Substitutions in a minibinder against a Flavobacteriaceae outer membrane beta-barrel protein

The target was an outer membrane protein beta-barrel domain-containing protein from Flavobacteriaceae, and the binder was an 81-residue minibinder. All structures and effects on binding here came from computation, so they are informed guesses rather than measurements.

Target sequence: MKKVFFIAFLAVASLGELNAQEGVLNGGFNIGVPTGDASDISNLTLGAELNYMFPVADGFTLGPSVQYSHFFGKDVDLIGGGTLEVSDASFLPISGAARFNVSEKFVVGANIGYAVGLDENNDGGFYYRPIVGYKIGGTTQLNLSYSGISNDGTNISNVSLGVMFGL

Starting design: DLHGRKFYVNDPFFAARFMKLVKKMAKIVKKAKDKGDDDLVDKAIKKAKKMMLKFIKKYVPDDDGERTLLVRLQFVDIVNQ

Here is the predicted structure of the unmutated complex.
Amino acid sequence: MKKVFFIAFLAVASLGELNAQEGVLNGGFNIGVPTGDASDISNLTLGAELNYMFPVADGFTLGPSVQYSHFFGKDVDLIGGGTLEVSDASFLPISGAARFNVSEKFVVGANIGYAVGLDENNDGGFYYRPIVGYKIGGTTQLNLSYSGISNDGTNISNVSLGVMFGL
Amino acid sequence: DLHGRKFYVNDPFFAARFMKLVKKMAKIVKKAKDKGDDDLVDKAIKKAKKMMLKFIKKYVPDDDGERTLLVRLQFVDIVNQ
């Protein structure tokens, strides 16, 4: 246990060395629709994201990311009558982000990590988010993404459109 | 008769798994009904009940008796209609 914690501390300390190479803090928000199995239980998602991205090579950035993600619950009519009322679900995805500039305006990337469930009975899950971006001016980037939160074979997912701003 | 009743779920993964199960059960029974064979309908209903029992065993903890009882009572009512 102590050896694993010490290795993790060295990795975090190595990120501190990258901080001396000037990272960029970005923040923004997104709106989306649930997909697949999640579309049966939710109609709409909203998110807010912060990341800190380090230039690690020409056109390539890496950094930590945190997001609040909210799935609005949906009422579903049951076959025998009655209504299933699904509560809103809140997640806190904590992830590593990678971004590649594939042209002067287009960006591709992904986030990989874990989404902490913020509700009493929400266990969270493995978080992944492929993303394409379009730079629209200054430090502003428009993003289209698919995200998934996977738990025990079940995936809670959405497709989102969002904007990120250099802070 | 479940008309007007509301059932609350505050676990998004459970809710997604449950809706997926309900859709499969309905699909199996509808497919048998479309063929017009009463024996196929009876077999489809028995299969759907087995699927529900497996779901309850896997995803509804025994040590939460109130939650487990409510889910089972709701499904018995639905299946018997």

The binder's first strand paired with target residues Thr83 to Ser87 through backbone hydrogen bonds. Its first helix lay alongside, setting Phe13 against a largely nonpolar patch and Arg17 beside target Asn151 and Thr154. Farther along, Lys20 and Lys23 formed salt bridges with target Asp37 and Asp40, respectively. Below, residues belong to the binder unless marked as the target's.

1. The predicted effect of p.Arg17Trp on binding was unfavorable. Arginine had hydrogen-bonded to target Asn151 and Thr154, whereas the mutant could not be placed reliably. A rigid, uncharged ring probably suited this polar spot poorly.

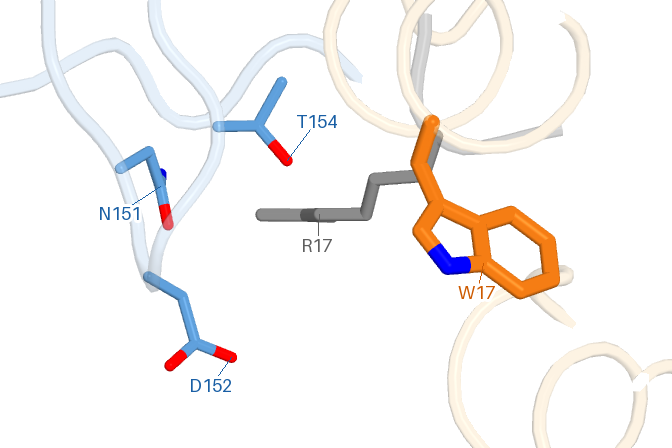
The p.Arg17Trp substitution near target Asn151, Asp152 and Thr154, with the old side chain gray, the new one orange and target residues blue. Each close-up shows one of several predicted models, with close polar atoms joined by dashes; the discussion ignores those that don't recur across predictions.

2. For p.Gln81Ser, predicted affinity was essentially flat. Neither residue made lasting contact with the target from the binder's tail, so exchanging one polar side chain for another presumably mattered little.

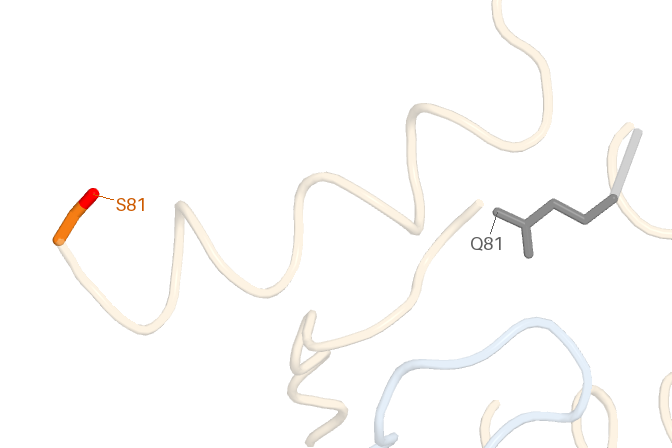
The p.Gln81Ser substitution, with the old binder laid onto the new pose and no target residue close enough to draw.

3. Judged against the starting design, p.Phe13Asp greatly diminished predicted binding. Phenylalanine had nestled among target Phe91, Ile149, Ile156 and their neighbors, and the mutant had no dependable pose. Aspartate was probably too short to cover this patch, and its charge costly to bury.

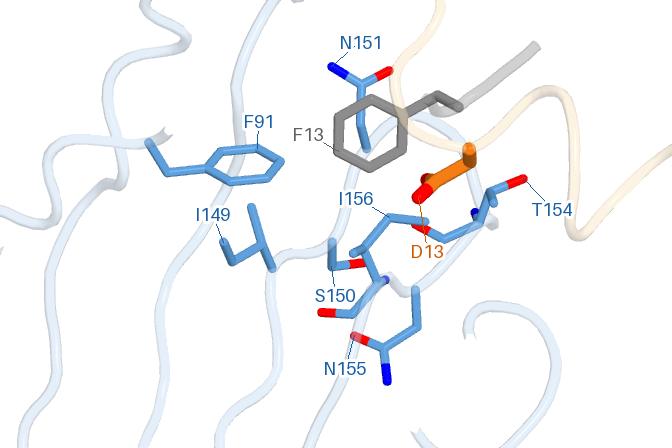
The p.Phe13Asp mutant laid onto the earlier pose, near target Phe91, Ile149, Asn151, Thr154 and Ile156.

4. In terms of predicted binding, p.Arg17Lys was neither a gain nor a loss. Lysine kept a hydrogen bond to target Thr154 and traded those to target Asn151 for a salt bridge with target Asp152, while Asp11 lost touch with target Asn121. Either long, positive side chain apparently served.

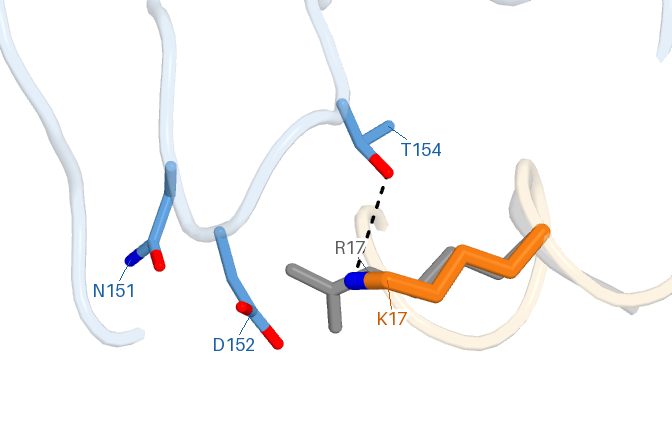
The p.Arg17Lys substitution near target Asn151, Asp152 and Thr154.

5. The p.Arg17Met mutant, also built from the starting design, was predicted to be the weaker binder. Its placement was uncertain. Methionine is long and flexible but cannot replace arginine's charge or hydrogen-bond donors, suggesting that reach alone was insufficient.

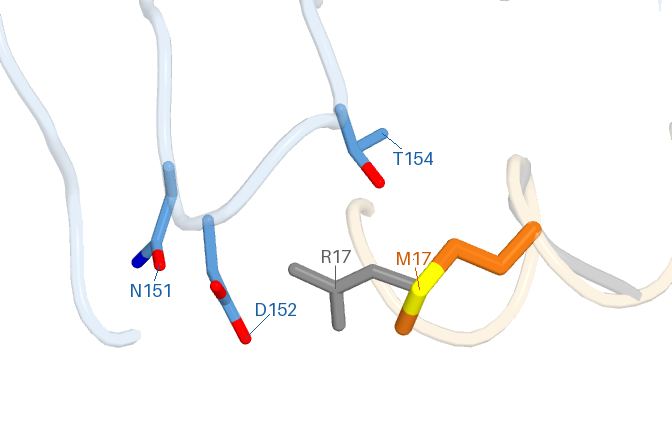
The p.Arg17Met substitution near target Asn151, Asp152 and Thr154.

6. With p.Phe13Arg, predicted recognition of the target improved greatly. Arginine gave up the ring's contacts with target Phe91, Ile149 and Ile156, but formed a salt bridge with target Asp123 and hydrogen bonds to target Gly124, Asn151 and Thr154. Arg17 also gained a salt bridge with target Asp152. The patch thus seemed to have a polar, acidic rim that welcomed arginine and may have repelled aspartate. This mutant became the best design so far.

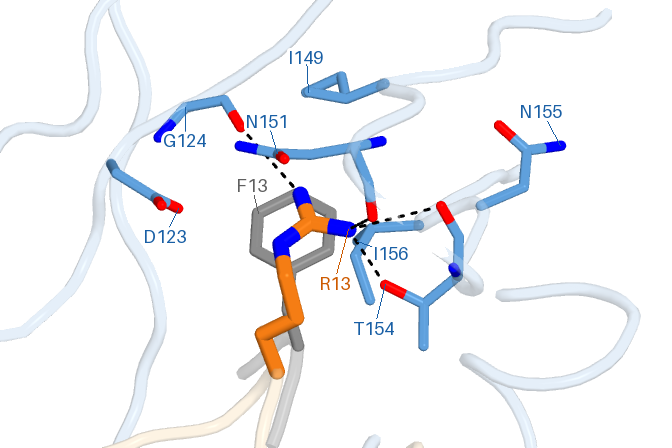
The p.Phe13Arg substitution near target Asp123, Gly124, Asn151 and Thr154.

7. The computed effect of p.Phe7Gln/p.Met19Glu on binding was strongly unfavorable. Phe7 had paired through its backbone with target Thr83 and Glu85, and Met19 had rested against target Asp40 and Val76. The mutant found no trustworthy pose. Glutamate beside an aspartate could have been repulsive, but the two substitutions could not be judged separately.

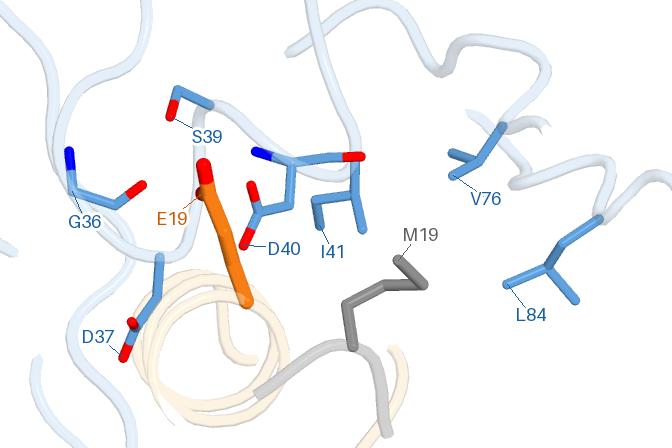
The p.Met19Glu substitution, with the mutant laid onto the earlier pose, near target Asp37, Asp40, Val76 and Leu84.

8. For p.Lys23Met, predicted affinity fell sharply. Lysine had formed a salt bridge with target Asp40, which neutral methionine cannot do, and the binder's position became uncertain. That charge pair probably helped anchor the helix.

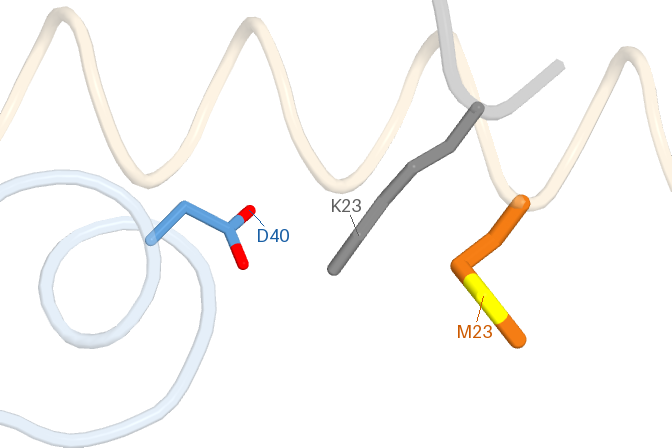
The p.Lys23Met mutant laid onto the earlier pose, near target Asp40.

9. Judged against the best design so far, p.Phe7Leu greatly diminished modelled binding. No reliable pose emerged. Phe7's steady contacts had been backbone bonds to target Thr83 and Glu85, which leucine could also make, so they did not explain the loss. An aromatic ring may have helped hold the strand in place.

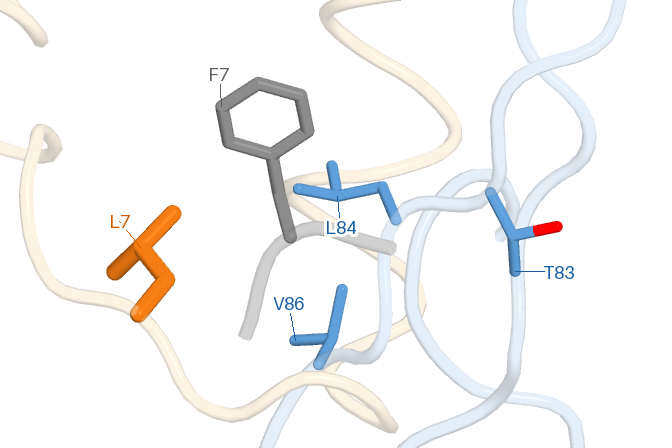
The p.Phe7Leu mutant laid onto the earlier pose, near target Thr83, Leu84 and Val86.

10. In terms of predicted binding, p.Arg17Met/p.Tyr59Asn was a large step backward. Arg17 had formed a salt bridge with target Asp152, while Tyr59, in the second helix, had made no persistent target contact. The mutant could not be positioned with confidence. Methionine at 17 had already fared poorly in the starting design, but Asn59 may have added to the loss.

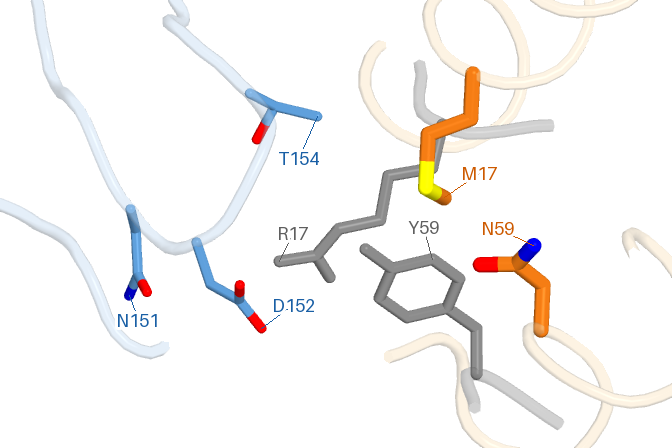
The p.Arg17Met/p.Tyr59Asn mutant laid onto the earlier pose, near target Asn151, Asp152 and Thr154.

11. The p.Ala15Tyr mutant was predicted to bind much more weakly than the best design so far. Alanine had touched target Val86. Tyrosine also reached target Ile41 and Leu84 and hydrogen-bonded to the backbone of target Glu85, but Arg5 and Phe7 lost their backbone bonds to target Thr83. The bulky ring probably pried the paired strands apart.

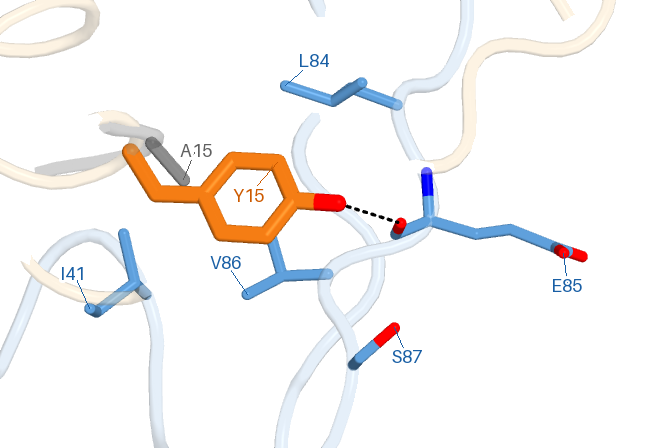
The p.Ala15Tyr substitution near target Ile41, Leu84, Glu85 and Val86.

12. With p.Val9Ile, predicted recognition was far poorer. Like valine, isoleucine touched target Leu84 and paired with target Glu85 and Ser87. Elsewhere, His3 and Arg13 lost hydrogen bonds to target Gly80 and Asn151, respectively, while Arg17 gained one to target Thr154. These shifts hardly explained so large a drop, though the extra carbon may have crowded a snug site.

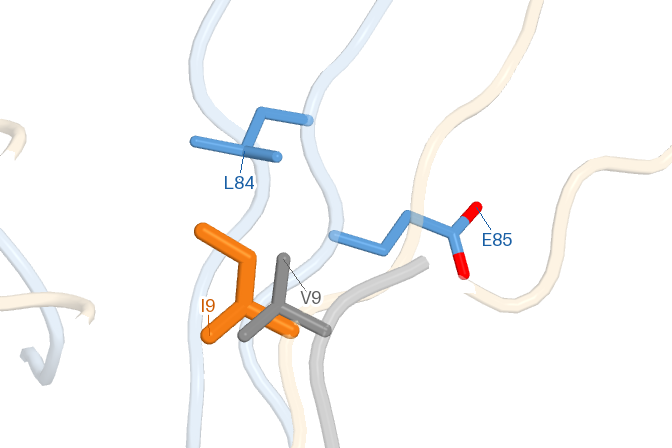
The p.Val9Ile substitution near target Leu84 and Glu85.

13. The modelled effect of p.Arg5Met on binding was strongly unfavorable. This loop position kept its backbone bond to target Thr83, and small gains and losses elsewhere offered no clear cause. Removing a positive charge may have weakened long-range attraction to the acidic target surface.

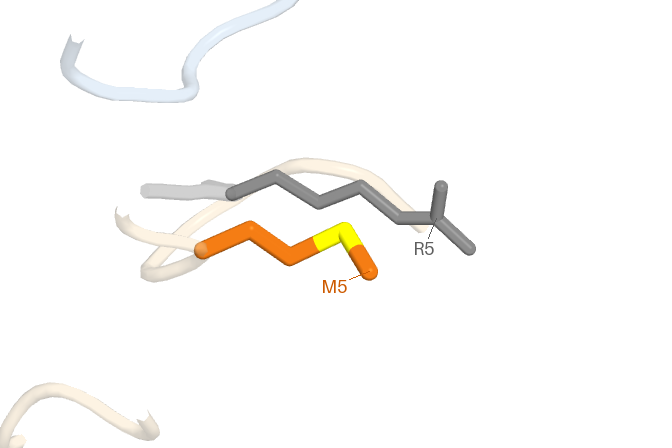
The p.Arg5Met substitution, with no target residue close enough to draw.

14. For p.Pro12Phe, predicted affinity rose. Proline, at the start of the first helix, had touched target Val86 and Ala89. Phenylalanine kept both and also reached target Ile41, Ser42, Phe71 and Ile156, apparently filling a hydrophobic hollow. This mutant, which retained Arg13, became the best design so far.

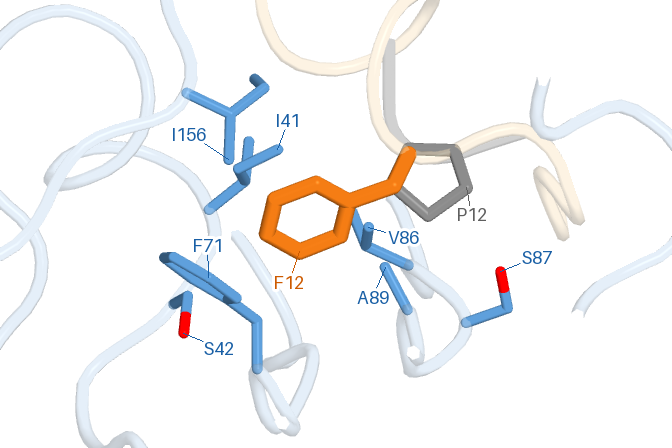
The p.Pro12Phe substitution near target Ile41, Ser42, Phe71, Val86, Ala89 and Ile156.

15. Judged against the best design so far, p.Phe7Trp/p.Arg13Trp improved predicted binding. Trp7 kept the strand pairing and added contact with target Leu84. Trp13 gave up arginine's backbone-directed hydrogen bonds, but covered target Phe91, Ile149 and Ile156 and hydrogen-bonded to target Asn122. Its ring plausibly suited both the nonpolar patch and its polar rim, although neither substitution was tested alone. Arg17 lost its salt bridge with target Asp152 but gained a hydrogen bond to target Asn151. Both substitutions were carried forward.

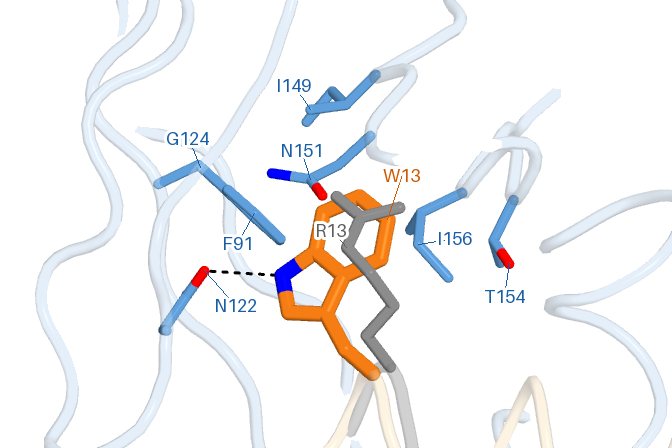
The p.Arg13Trp substitution near target Phe91, Asn122, Ile149, Asn151 and Ile156.

16. In terms of predicted binding, p.Arg5Lys was about level with the best design so far. The backbone bond to target Thr83 persisted. Together with the methionine result, this suggested that positive charge mattered more here than arginine's shape. Arg5 was kept.

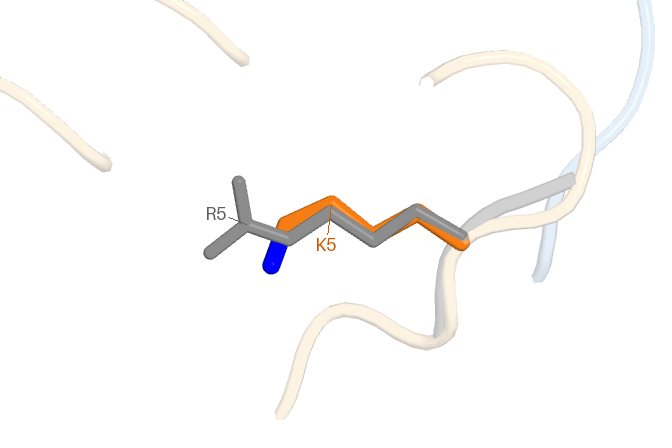
The p.Arg5Lys substitution, with no target residue close enough to draw.

The best design overall was mutant 15, which differed from the start by p.Phe7Trp/p.Pro12Phe/p.Phe13Trp. Its interface was modelled with confidence, and it was predicted to bind far better than the starting design.

Final design: DLHGRKWYVNDFWFAARFMKLVKKMAKIVKKAKDKGDDDLVDKAIKKAKKMMLKFIKKYVPDDDGERTLLVRLQFVDIVNQ

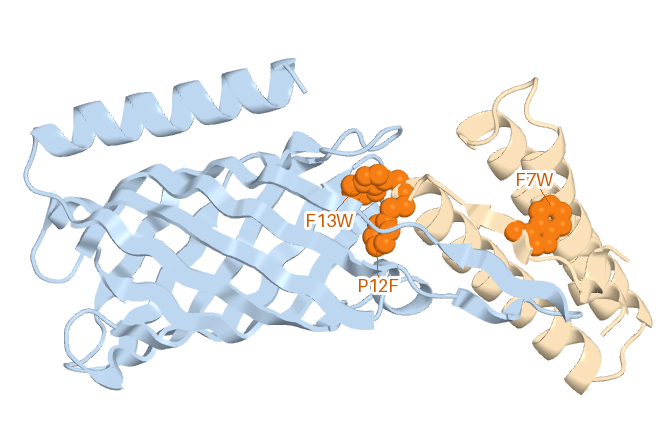
The final complex, with the target pale blue, the binder pale orange and side chains that differ from the start as orange spheres.

The predictions favored a binder strand paired with target Thr83 to Ser87, with an aromatic residue at 7 and valine at 9. On the helix, they favored phenylalanine at 12 for the hollow by target Phe71, and a large hydrogen-bond donor at 13, either arginine or, alongside Trp7, tryptophan. Positive charge was preferred at 17, near target Asn151 and Asp152, at 23, opposite target Asp40, and at 5. The changes to avoid were aspartate at 13, leucine at 7, extra bulk at 9 or 15, and uncharged side chains at those three positive positions.